Interviewer: What chemical problem does this site pose for a binder?

Designer: The target is a hydrogenase maturation protease from Methylococcaceae. The site mixes leucines, alanines, prolines and aromatic rings with acidic and basic side chains, so a binder has to cover nonpolar surface while accommodating charges that are costly to take out of water. Every structure and binding outcome here comes from computation, not experiment.

Interviewer: The target sequence is: MPAGRHIICFGNALHGDDGFGPYVYERLREHAWPDDVRLFNAAVAGLDALPWLEDCRVAILVDALAGGGRPGTVRLFRPEQIDSPQADLSGHAAGVPYLLRAAAALHGTAPEILVVGAEVEAVTPFAPGLTPALRRAAERVARLIRRRLIGVGP

The starting design, a 70-residue helical minibinder, is: SSNERILRLLRRHGIPAMRAFEEILDAQERDLEAAIRAVGDDPRSPERISLEDRLAARREFKRELRRLLQ

Predicted starting complex, target first:
């Protein structure tokens, strides 16, 4: 009986706005959560995060986007809307698209998955720190997750 | 290891899940090989080294998975 809700944040904190997921993770850690909610900083794990999709009914995946939209734009989408490895913004080939394909192979036990992302402004190698637009987006995403997706107070 | 945890999960879901995961690893291997070709031949490039390490790790995991399927 999978009752848990998992929040899994991806990205490379060393590379500018690719640190979006880890930054959101740190903001989320600042709060108390119901016992069924678990937070994970997956960093660049990709497929290695697959075990964290077990024993939960809902998984919220957080990652940066390089879709070319306005920096800081927050987007929510379902797994079927992420069809290409090229959608992986961090440039690591073991990113979220592969994880979503692996989750689909676990028929009947896979959680409901929602992906929350923000369009990057600058992904500079070995330049830690988010741009101001992405810092603001991270605060919005943390609030969205808490208040709307999980449903806890401020 | 994370490989052992993933393999245990896959075994719980049976041969079809293990076969599906093998296909995903095959696709990832192809994409890593293409990415390595795209960054050029400098063996000291940090980007190339990182991709090659990832490729080697995926190949090792695929060997482990295939042993369980045999």
């Amino acid at each position: 009986m999978p009752a848990g809700r998992h929040i899994i944040c991806f990205g490379n904190a060393l590379h500018g706005d690719d640190g979006f997921g880890p930054y959101v993770y740190e903001r989320l850690r600042e709060h108390a959560w119901p016992d069924d909610v678990r937070l994970f900083n997956a960093a660049v794990a990709g497929l290695d995060a697959l075990p964290w999709l077990e024993d939960c009914r809902v998984a919220i995946l957080v990652d940066a986007l390089a879709g070319g939209g306005r920096p800081g734009t927050v987007r929510l989408f379902r797994p079927e809307q992420i069809d290409s490895p090229q959608a992986d913004l961090s440039g690591h080939a073991a990113g979220v698209p592969y994880l979503l394909r692996a989750a689909a192979a676990l028929h009947g036990t896979a959680p409901e998955i929602l992906v929350v992302g923000a369009e990057v402004e600058a992904v500079t190698p070995f330049a830690p720190g988010l741009t101001p637009a992405l810092r603001r987006a991270a605060e919005r995403v943390a609030r969205l997750i808490r208040r709307r997706l999980i449903g806890v107070g401020p | 290891s994370s490989n052992e945890r993933i393999l245990r999960l896959l075994r719980r879901h049976g041969i079809p899940a293990m076969r599906a995961f093998e296909e995903i690893l095959d696709a990832q291997e192809r994409d890593l090989e293409a990415a390595i070709r795209a960054v050029g031949d400098d063996p000291r490039s940090p980007e190339r080294i990182s991709l090659e390490d990832r490729l080697a790790a995926r190949r090792e995991f695929k060997r482990e998975l295939r042993r369980l399927l045999q």

Each trial modifies the incumbent, the best design so far. What happens with Gln28→Tyr and Asp31→Val, both in the binder's second helix?

Designer: Predicted affinity is lower, and neither is kept. Gln28 lies against target Ala94 and Tyr98; tyrosine keeps Tyr98, reaches Leu47 and hydrogen bonds to the Ala93 backbone. Valine still touches target Tyr98 but cannot make the aspartate's hydrogen bond to it. Elsewhere, binder His13 and Arg54 gain hydrogen bonds while Ile6 and Leu32 lose packing, so the cause is hard to assign.

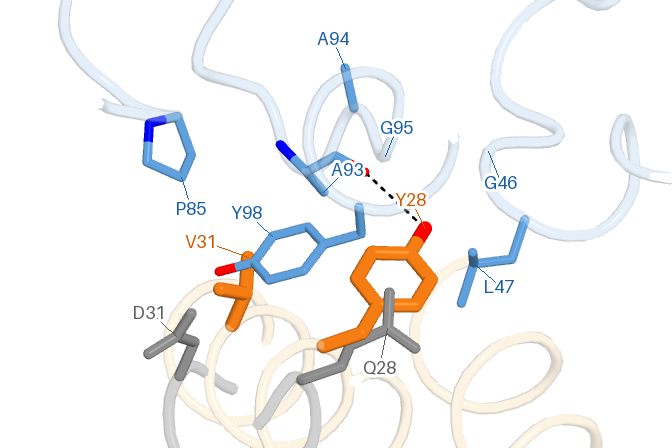
Gln28→Tyr and Asp31→Val near target Leu47, Ala93, Ala94 and Tyr98, with old side chains gray, new ones orange and target residues blue. Each close-up shows one of several predicted models, with close polar atoms joined by dashes; the text counts only contacts that most of the models share.

Interviewer: What about Ala27→Arg, on the same helix?

Designer: Computed binding is about the same, so the incumbent stays. Alanine only grazes target Tyr98 and Arg101. Arginine rests against Tyr98 but brings its positive charge close to Arg101, and the added packing and repulsion may cancel.

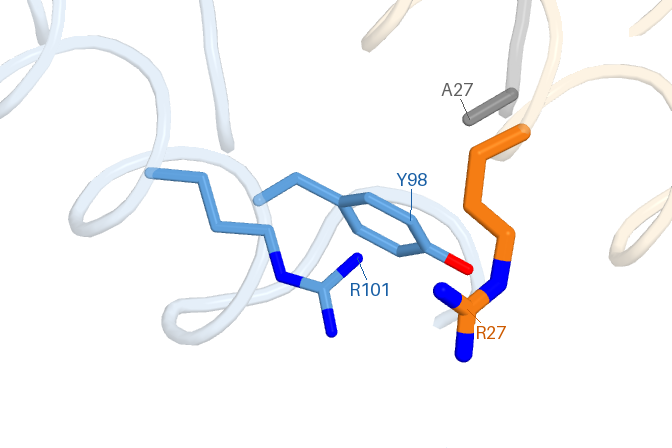
Ala27→Arg beside target Tyr98 and Arg101.

Interviewer: And Arg12→Val in the first helix, with Ala20→Phe in the second?

Designer: The pair is predicted to weaken binding greatly and is dropped. Arg12 forms a salt bridge with target Glu54, which valine cannot do. Ala20 just brushes target Ala105, where a ring may not fit. Both explanations are inferences, because the variant has no reliable modelled pose.

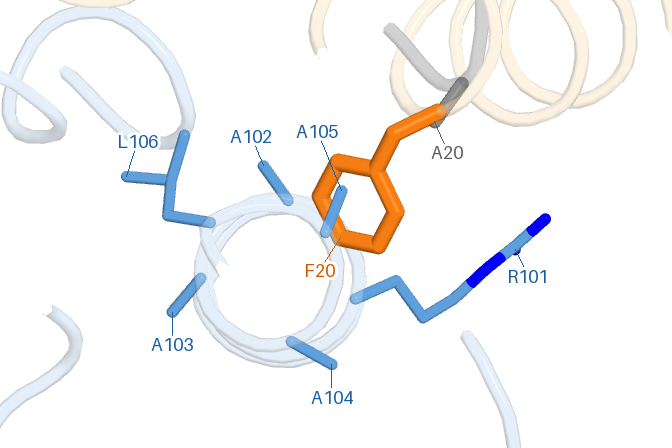
Ala20→Phe, overlaid on the incumbent's pose, near target Arg101, Ala102, Ala105 and Leu106.

Interviewer: How do Leu10→Phe and Arg12→Lys in the first helix fare with Asp31→Met?

Designer: Computed binding goes down sharply, and the incumbent stands. Leu10 only skims target Leu106. Lysine keeps the charge that Arg12 offers target Glu54, though with less reach, while methionine removes the carboxylate that bonds to target Tyr98. The variant cannot be placed with confidence, so its contacts are unknown.

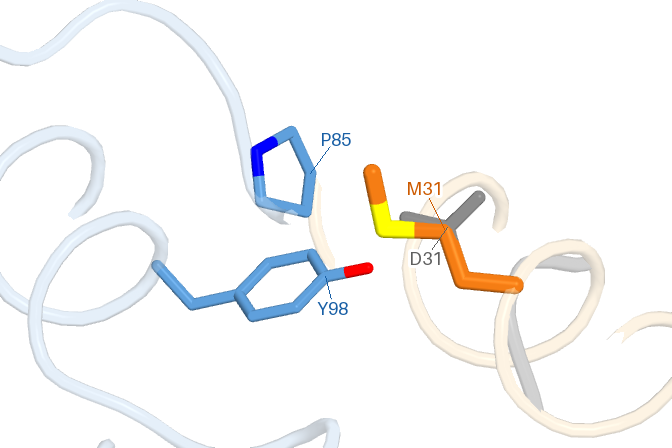
Asp31→Met, overlaid on the incumbent's pose, near target Pro85 and Tyr98.

Interviewer: What comes of Leu9→Phe, Arg12→Gly and Asp31→Phe?

Designer: They are expected to hurt badly, and none carries forward. Leu9, in the first helix, nestles against target Leu50, Glu54 and Leu106, where phenylalanine could be too bulky. The side chains that bond to target Glu54 and Tyr98 also disappear, and glycine tends to loosen helices. Without a dependable pose, these remain possibilities.

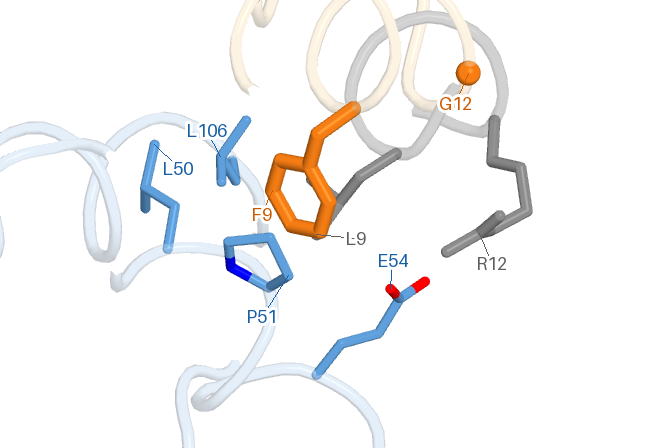
Leu9→Phe and Arg12→Gly near target Leu50, Pro51, Glu54 and Leu106.

Interviewer: And Asp31→Ser, with Ala57→Phe in the third helix?

Designer: Predicted affinity is lower, so both are set aside. Serine makes only glancing contact with target Ala93 and Tyr98, losing the aspartate's hydrogen bond. Ala57 has no consistent partner, and phenylalanine scarcely reaches target Asp48. Binder His13 gains a hydrogen bond to target Thr109, apparently too little to compensate.

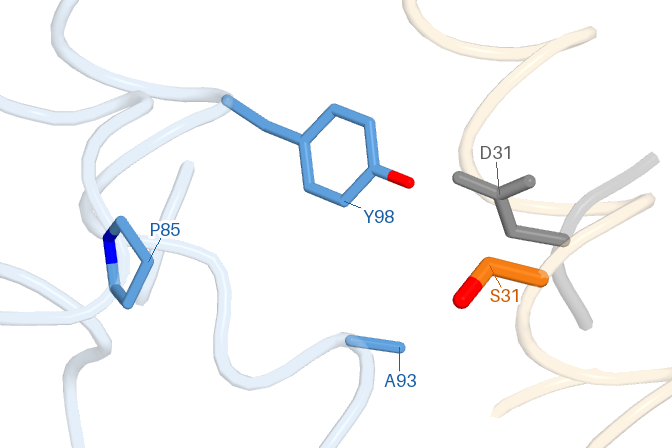
Asp31→Ser near target Pro85, Ala93 and Tyr98.

Interviewer: What about Arg5→Trp in the first helix, together with Asp31→Met?

Designer: Computed binding goes far down, and neither is retained. In the incumbent, Arg5 leans on target Pro51 and Asp31 bonds to target Tyr98. No trustworthy pose emerges for the variant, so the bulky indole, the missing carboxylate or both could be responsible.

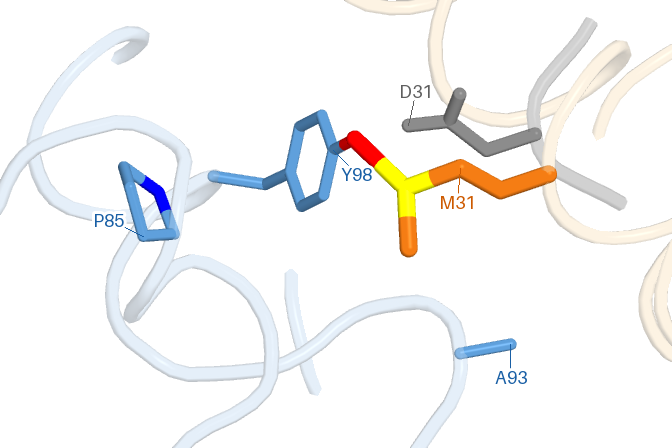
Asp31→Met near target Pro85, Ala93 and Tyr98.

Interviewer: How about Ala17→Ser and Ile24→Lys, in the second helix?

Designer: Predicted affinity is much lower, leaving the starting design as incumbent. Ala17 lightly touches target Ala105 and Leu106, whereas Ile24 sits among target Leu47, Tyr98, Arg101 and Ala102. Lysine there would put a positive charge in largely nonpolar surroundings beside an arginine. That is a plausible cause, but the pose is uncertain and the substitution is not tested alone.

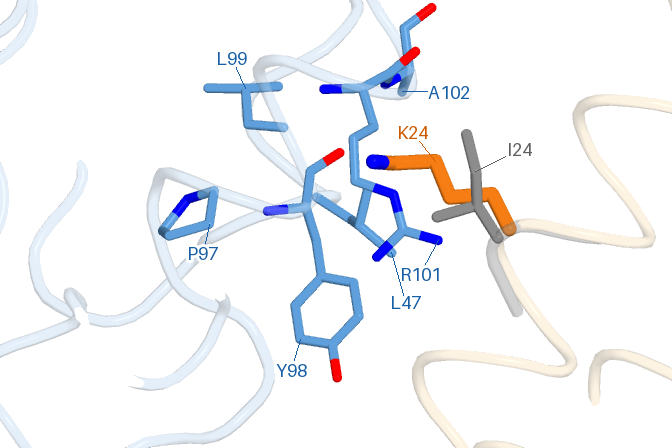
Ile24→Lys, overlaid on the incumbent's pose, among target Leu47, Tyr98, Arg101 and Ala102.

Interviewer: What does Gln28→Phe do by itself?

Designer: It leaves predicted affinity essentially unchanged and is not adopted. The ring keeps target Tyr98 and exchanges Ala94 for Leu47 and Ala93, while binder Arg54 also picks up target Ala93. An aromatic ring seems tolerated here, which suggests that the earlier loss with Gln28→Tyr comes from its hydroxyl or the accompanying Asp31→Val.

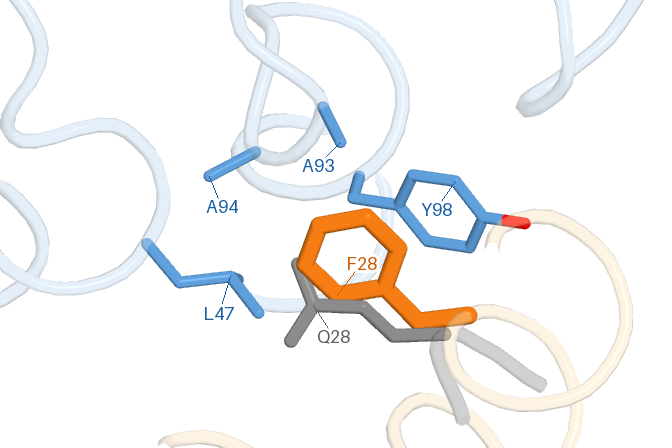
Gln28→Phe near target Leu47, Ala93, Ala94 and Tyr98.

Interviewer: And Arg54→Leu, in the third helix?

Designer: This is predicted to strengthen binding, and the variant becomes the incumbent. Arginine lies against target His92, while leucine meets Ala94 in the same loop. The arginine has no salt bridge to the target, so a compact nonpolar side chain probably suits this spot by covering a methyl group without having to strip water from a charge.

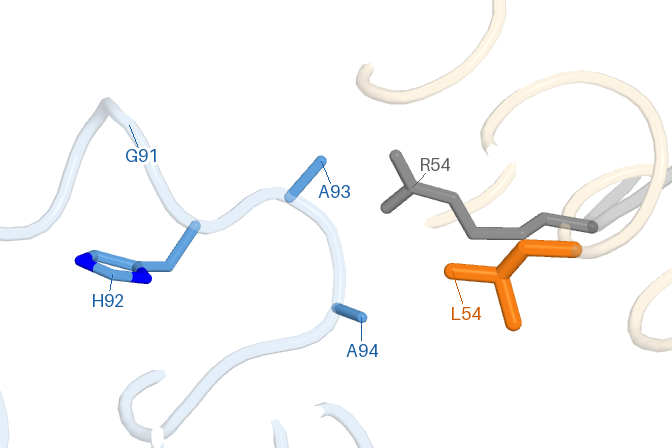
Arg54→Leu beside target Gly91, His92, Ala93 and Ala94.

Interviewer: What happens with Arg58→Leu, one turn along?

Designer: Computed binding goes down, so Arg58 stays. Its salt bridge to target Asp48 is lost, leucine finds no lasting contact, and binder Ile24 slips off target Leu47. Unlike position 54, this position has an acidic partner, which likely explains why the same substitution fares differently.

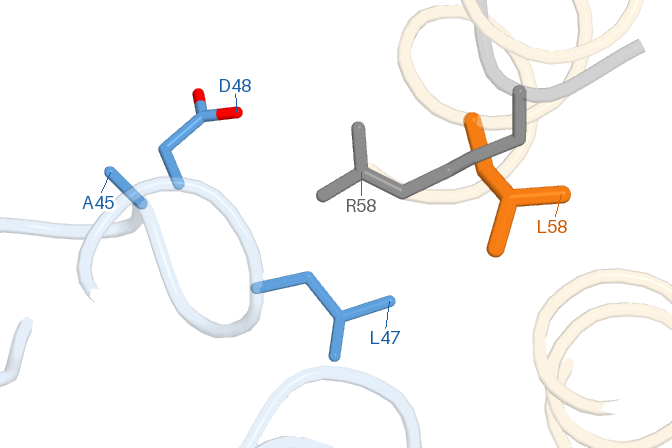
Arg58→Leu near target Ala45, Leu47 and Asp48.

Interviewer: And Glu23→Ile in the second helix, with Asp31→Met and Arg58→Asn?

Designer: The combination is expected to hurt severely and is discarded. Glu23 has only marginal contact with target Arg101, but Asp31 bonds to target Tyr98 and Arg58 pairs with target Asp48. Neutral replacements may undo that polar matching, although the model offers no credible pose to confirm it.

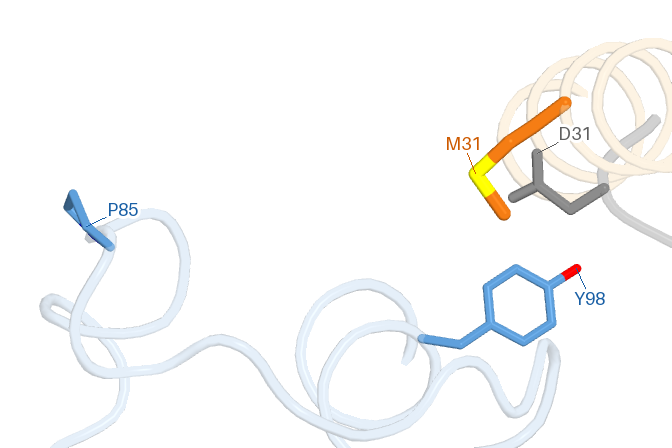
Asp31→Met beside target Pro85 and Tyr98.

Interviewer: What about Phe21→Tyr and Ala27→Asp, both in the second helix?

Designer: Predicted affinity is higher, and both join Leu54 in the incumbent. Tyrosine covers the same target residues as phenylalanine: Leu47, Leu50 and Ala102. Aspartate turns a faint contact with target Arg101 into a salt bridge. That is the likelier source of the gain, and it fits the lack of benefit from arginine at position 27, but the trial does not separate the substitutions.

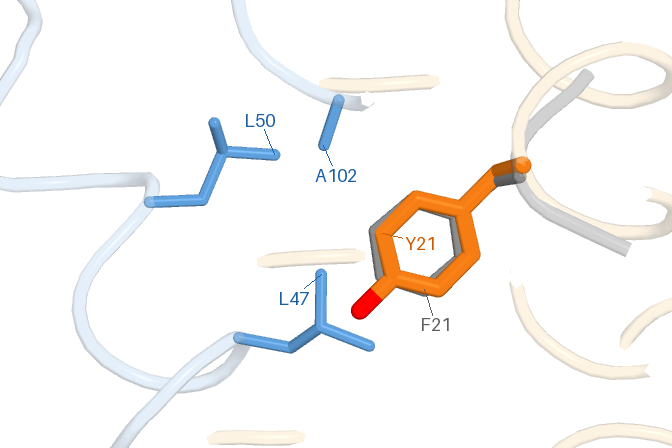
Phe21→Tyr against target Leu47, Leu50 and Ala102.

Interviewer: How do Arg5→Ala, Leu9→Val and Arg58→Lys fare?

Designer: Computed binding goes up, and all three carry forward. Alanine retains the contact with target Pro51, so a long side chain seems unnecessary there. Leu9 at this stage touches target Leu50 and Glu54; valine keeps those and adds Pro51 and Leu106. Lysine preserves the salt bridge to target Asp48. Smaller side chains may let the first helix settle more closely, though no single substitution can take the credit.

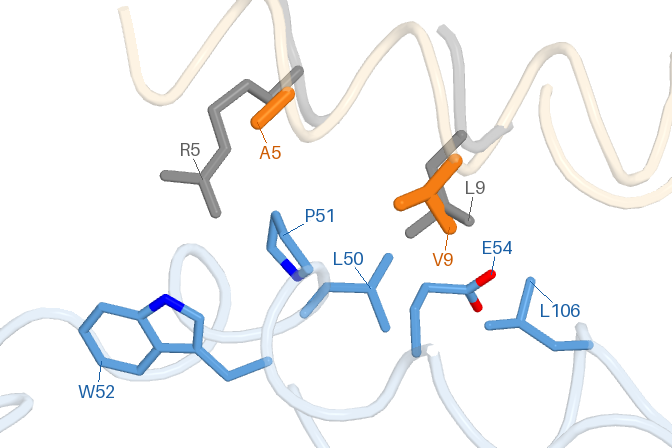
Leu9→Val and Arg5→Ala near target Leu50, Pro51, Glu54 and Leu106.

Interviewer: What of Ser2→Ala, Leu32→Lys and Ser50→Met, one in each helix?

Designer: Together they are predicted to weaken binding, so the incumbent holds. Positions 2 and 50 have no persistent target contact before or after. Leu32 rests on target Ala93, and lysine gives that up. Binder Gln28 also loses a hydrogen bond to the backbone of that alanine, and binder Pro46 leaves target Phe126. Binder Asp27 gains packing and a backbone hydrogen bond with target Tyr98, but the losses along the target's loops seem to weigh more.

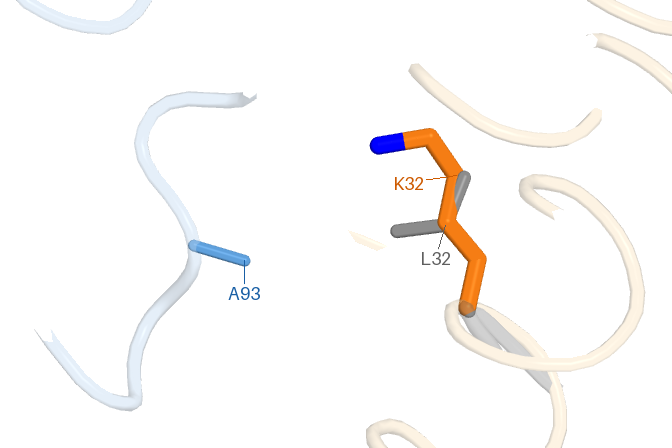
Leu32→Lys beside target Ala93.

Interviewer: And Pro46→Val, in the third helix?

Designer: Computed binding stays about level, and proline remains. Either residue sits against target Phe126, suggesting that both supply enough nonpolar surface for that ring.

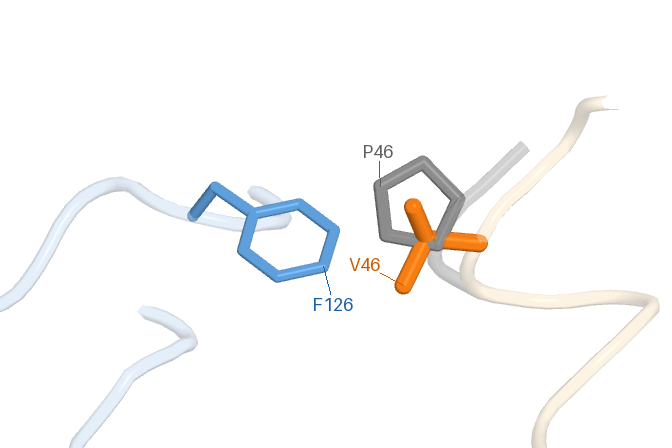
Pro46→Val beside target Phe126.

Interviewer: Which design is best overall?

Designer: The incumbent carrying Arg5→Ala, Leu9→Val, Phe21→Tyr, Ala27→Asp, Arg54→Leu and Arg58→Lys. Its predicted affinity is far higher than the starting design's, and its interface is modelled with confidence.

Its sequence is: SSNEAILRVLRRHGIPAMRAYEEILDDQERDLEAAIRAVGDDPRSPERISLEDLLAAKREFKRELRRLLQ

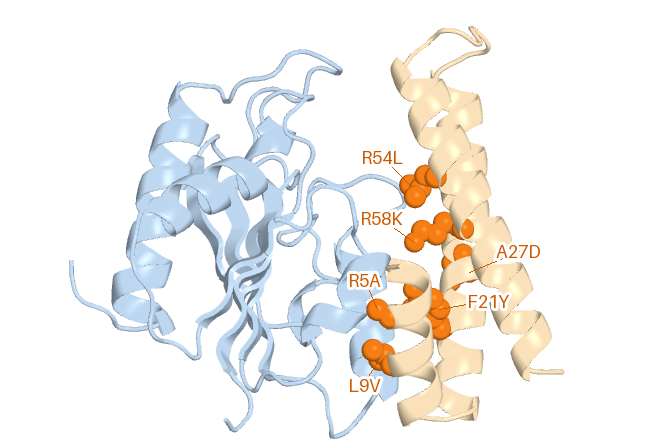
The whole final complex, with the target pale blue, the binder pale orange and side chains that differ from the start as orange spheres.

Interviewer: What does this target want from a binder?

Designer: The predictions favor a nonpolar center with matched polar groups around it. Binder Tyr21 and Ile24 supply an aromatic ring and a branched aliphatic side chain over target Leu47 and Ala102. Small or branched nonpolar residues at binder positions 5, 6 and 9 surround target Pro51, while binder His13 touches target Leu106 and hydrogen bonds to Thr109. At the target's loops, binder Leu32 covers Ala93, Gln28 bonds to that residue's backbone, and proline or valine at 46 meets Phe126. Leucine is favored over arginine at binder position 54, although it is not among the final model's steady contacts.

For the charges, the predictions favor binder Arg12 opposite target Glu54, lysine or arginine at 58 opposite Asp48, and aspartate at 27 opposite Arg101. They also favor keeping binder Asp31 for its hydrogen bond to target Tyr98. Every variant replacing Arg12 or Asp31 has lower predicted affinity, though each carries other substitutions too. The clearest thing to avoid is losing the positive charge at binder position 58. With less certainty, the predictions also disfavor lysine at the nonpolar positions 24 and 32, and large rings at 5, 9 and 20.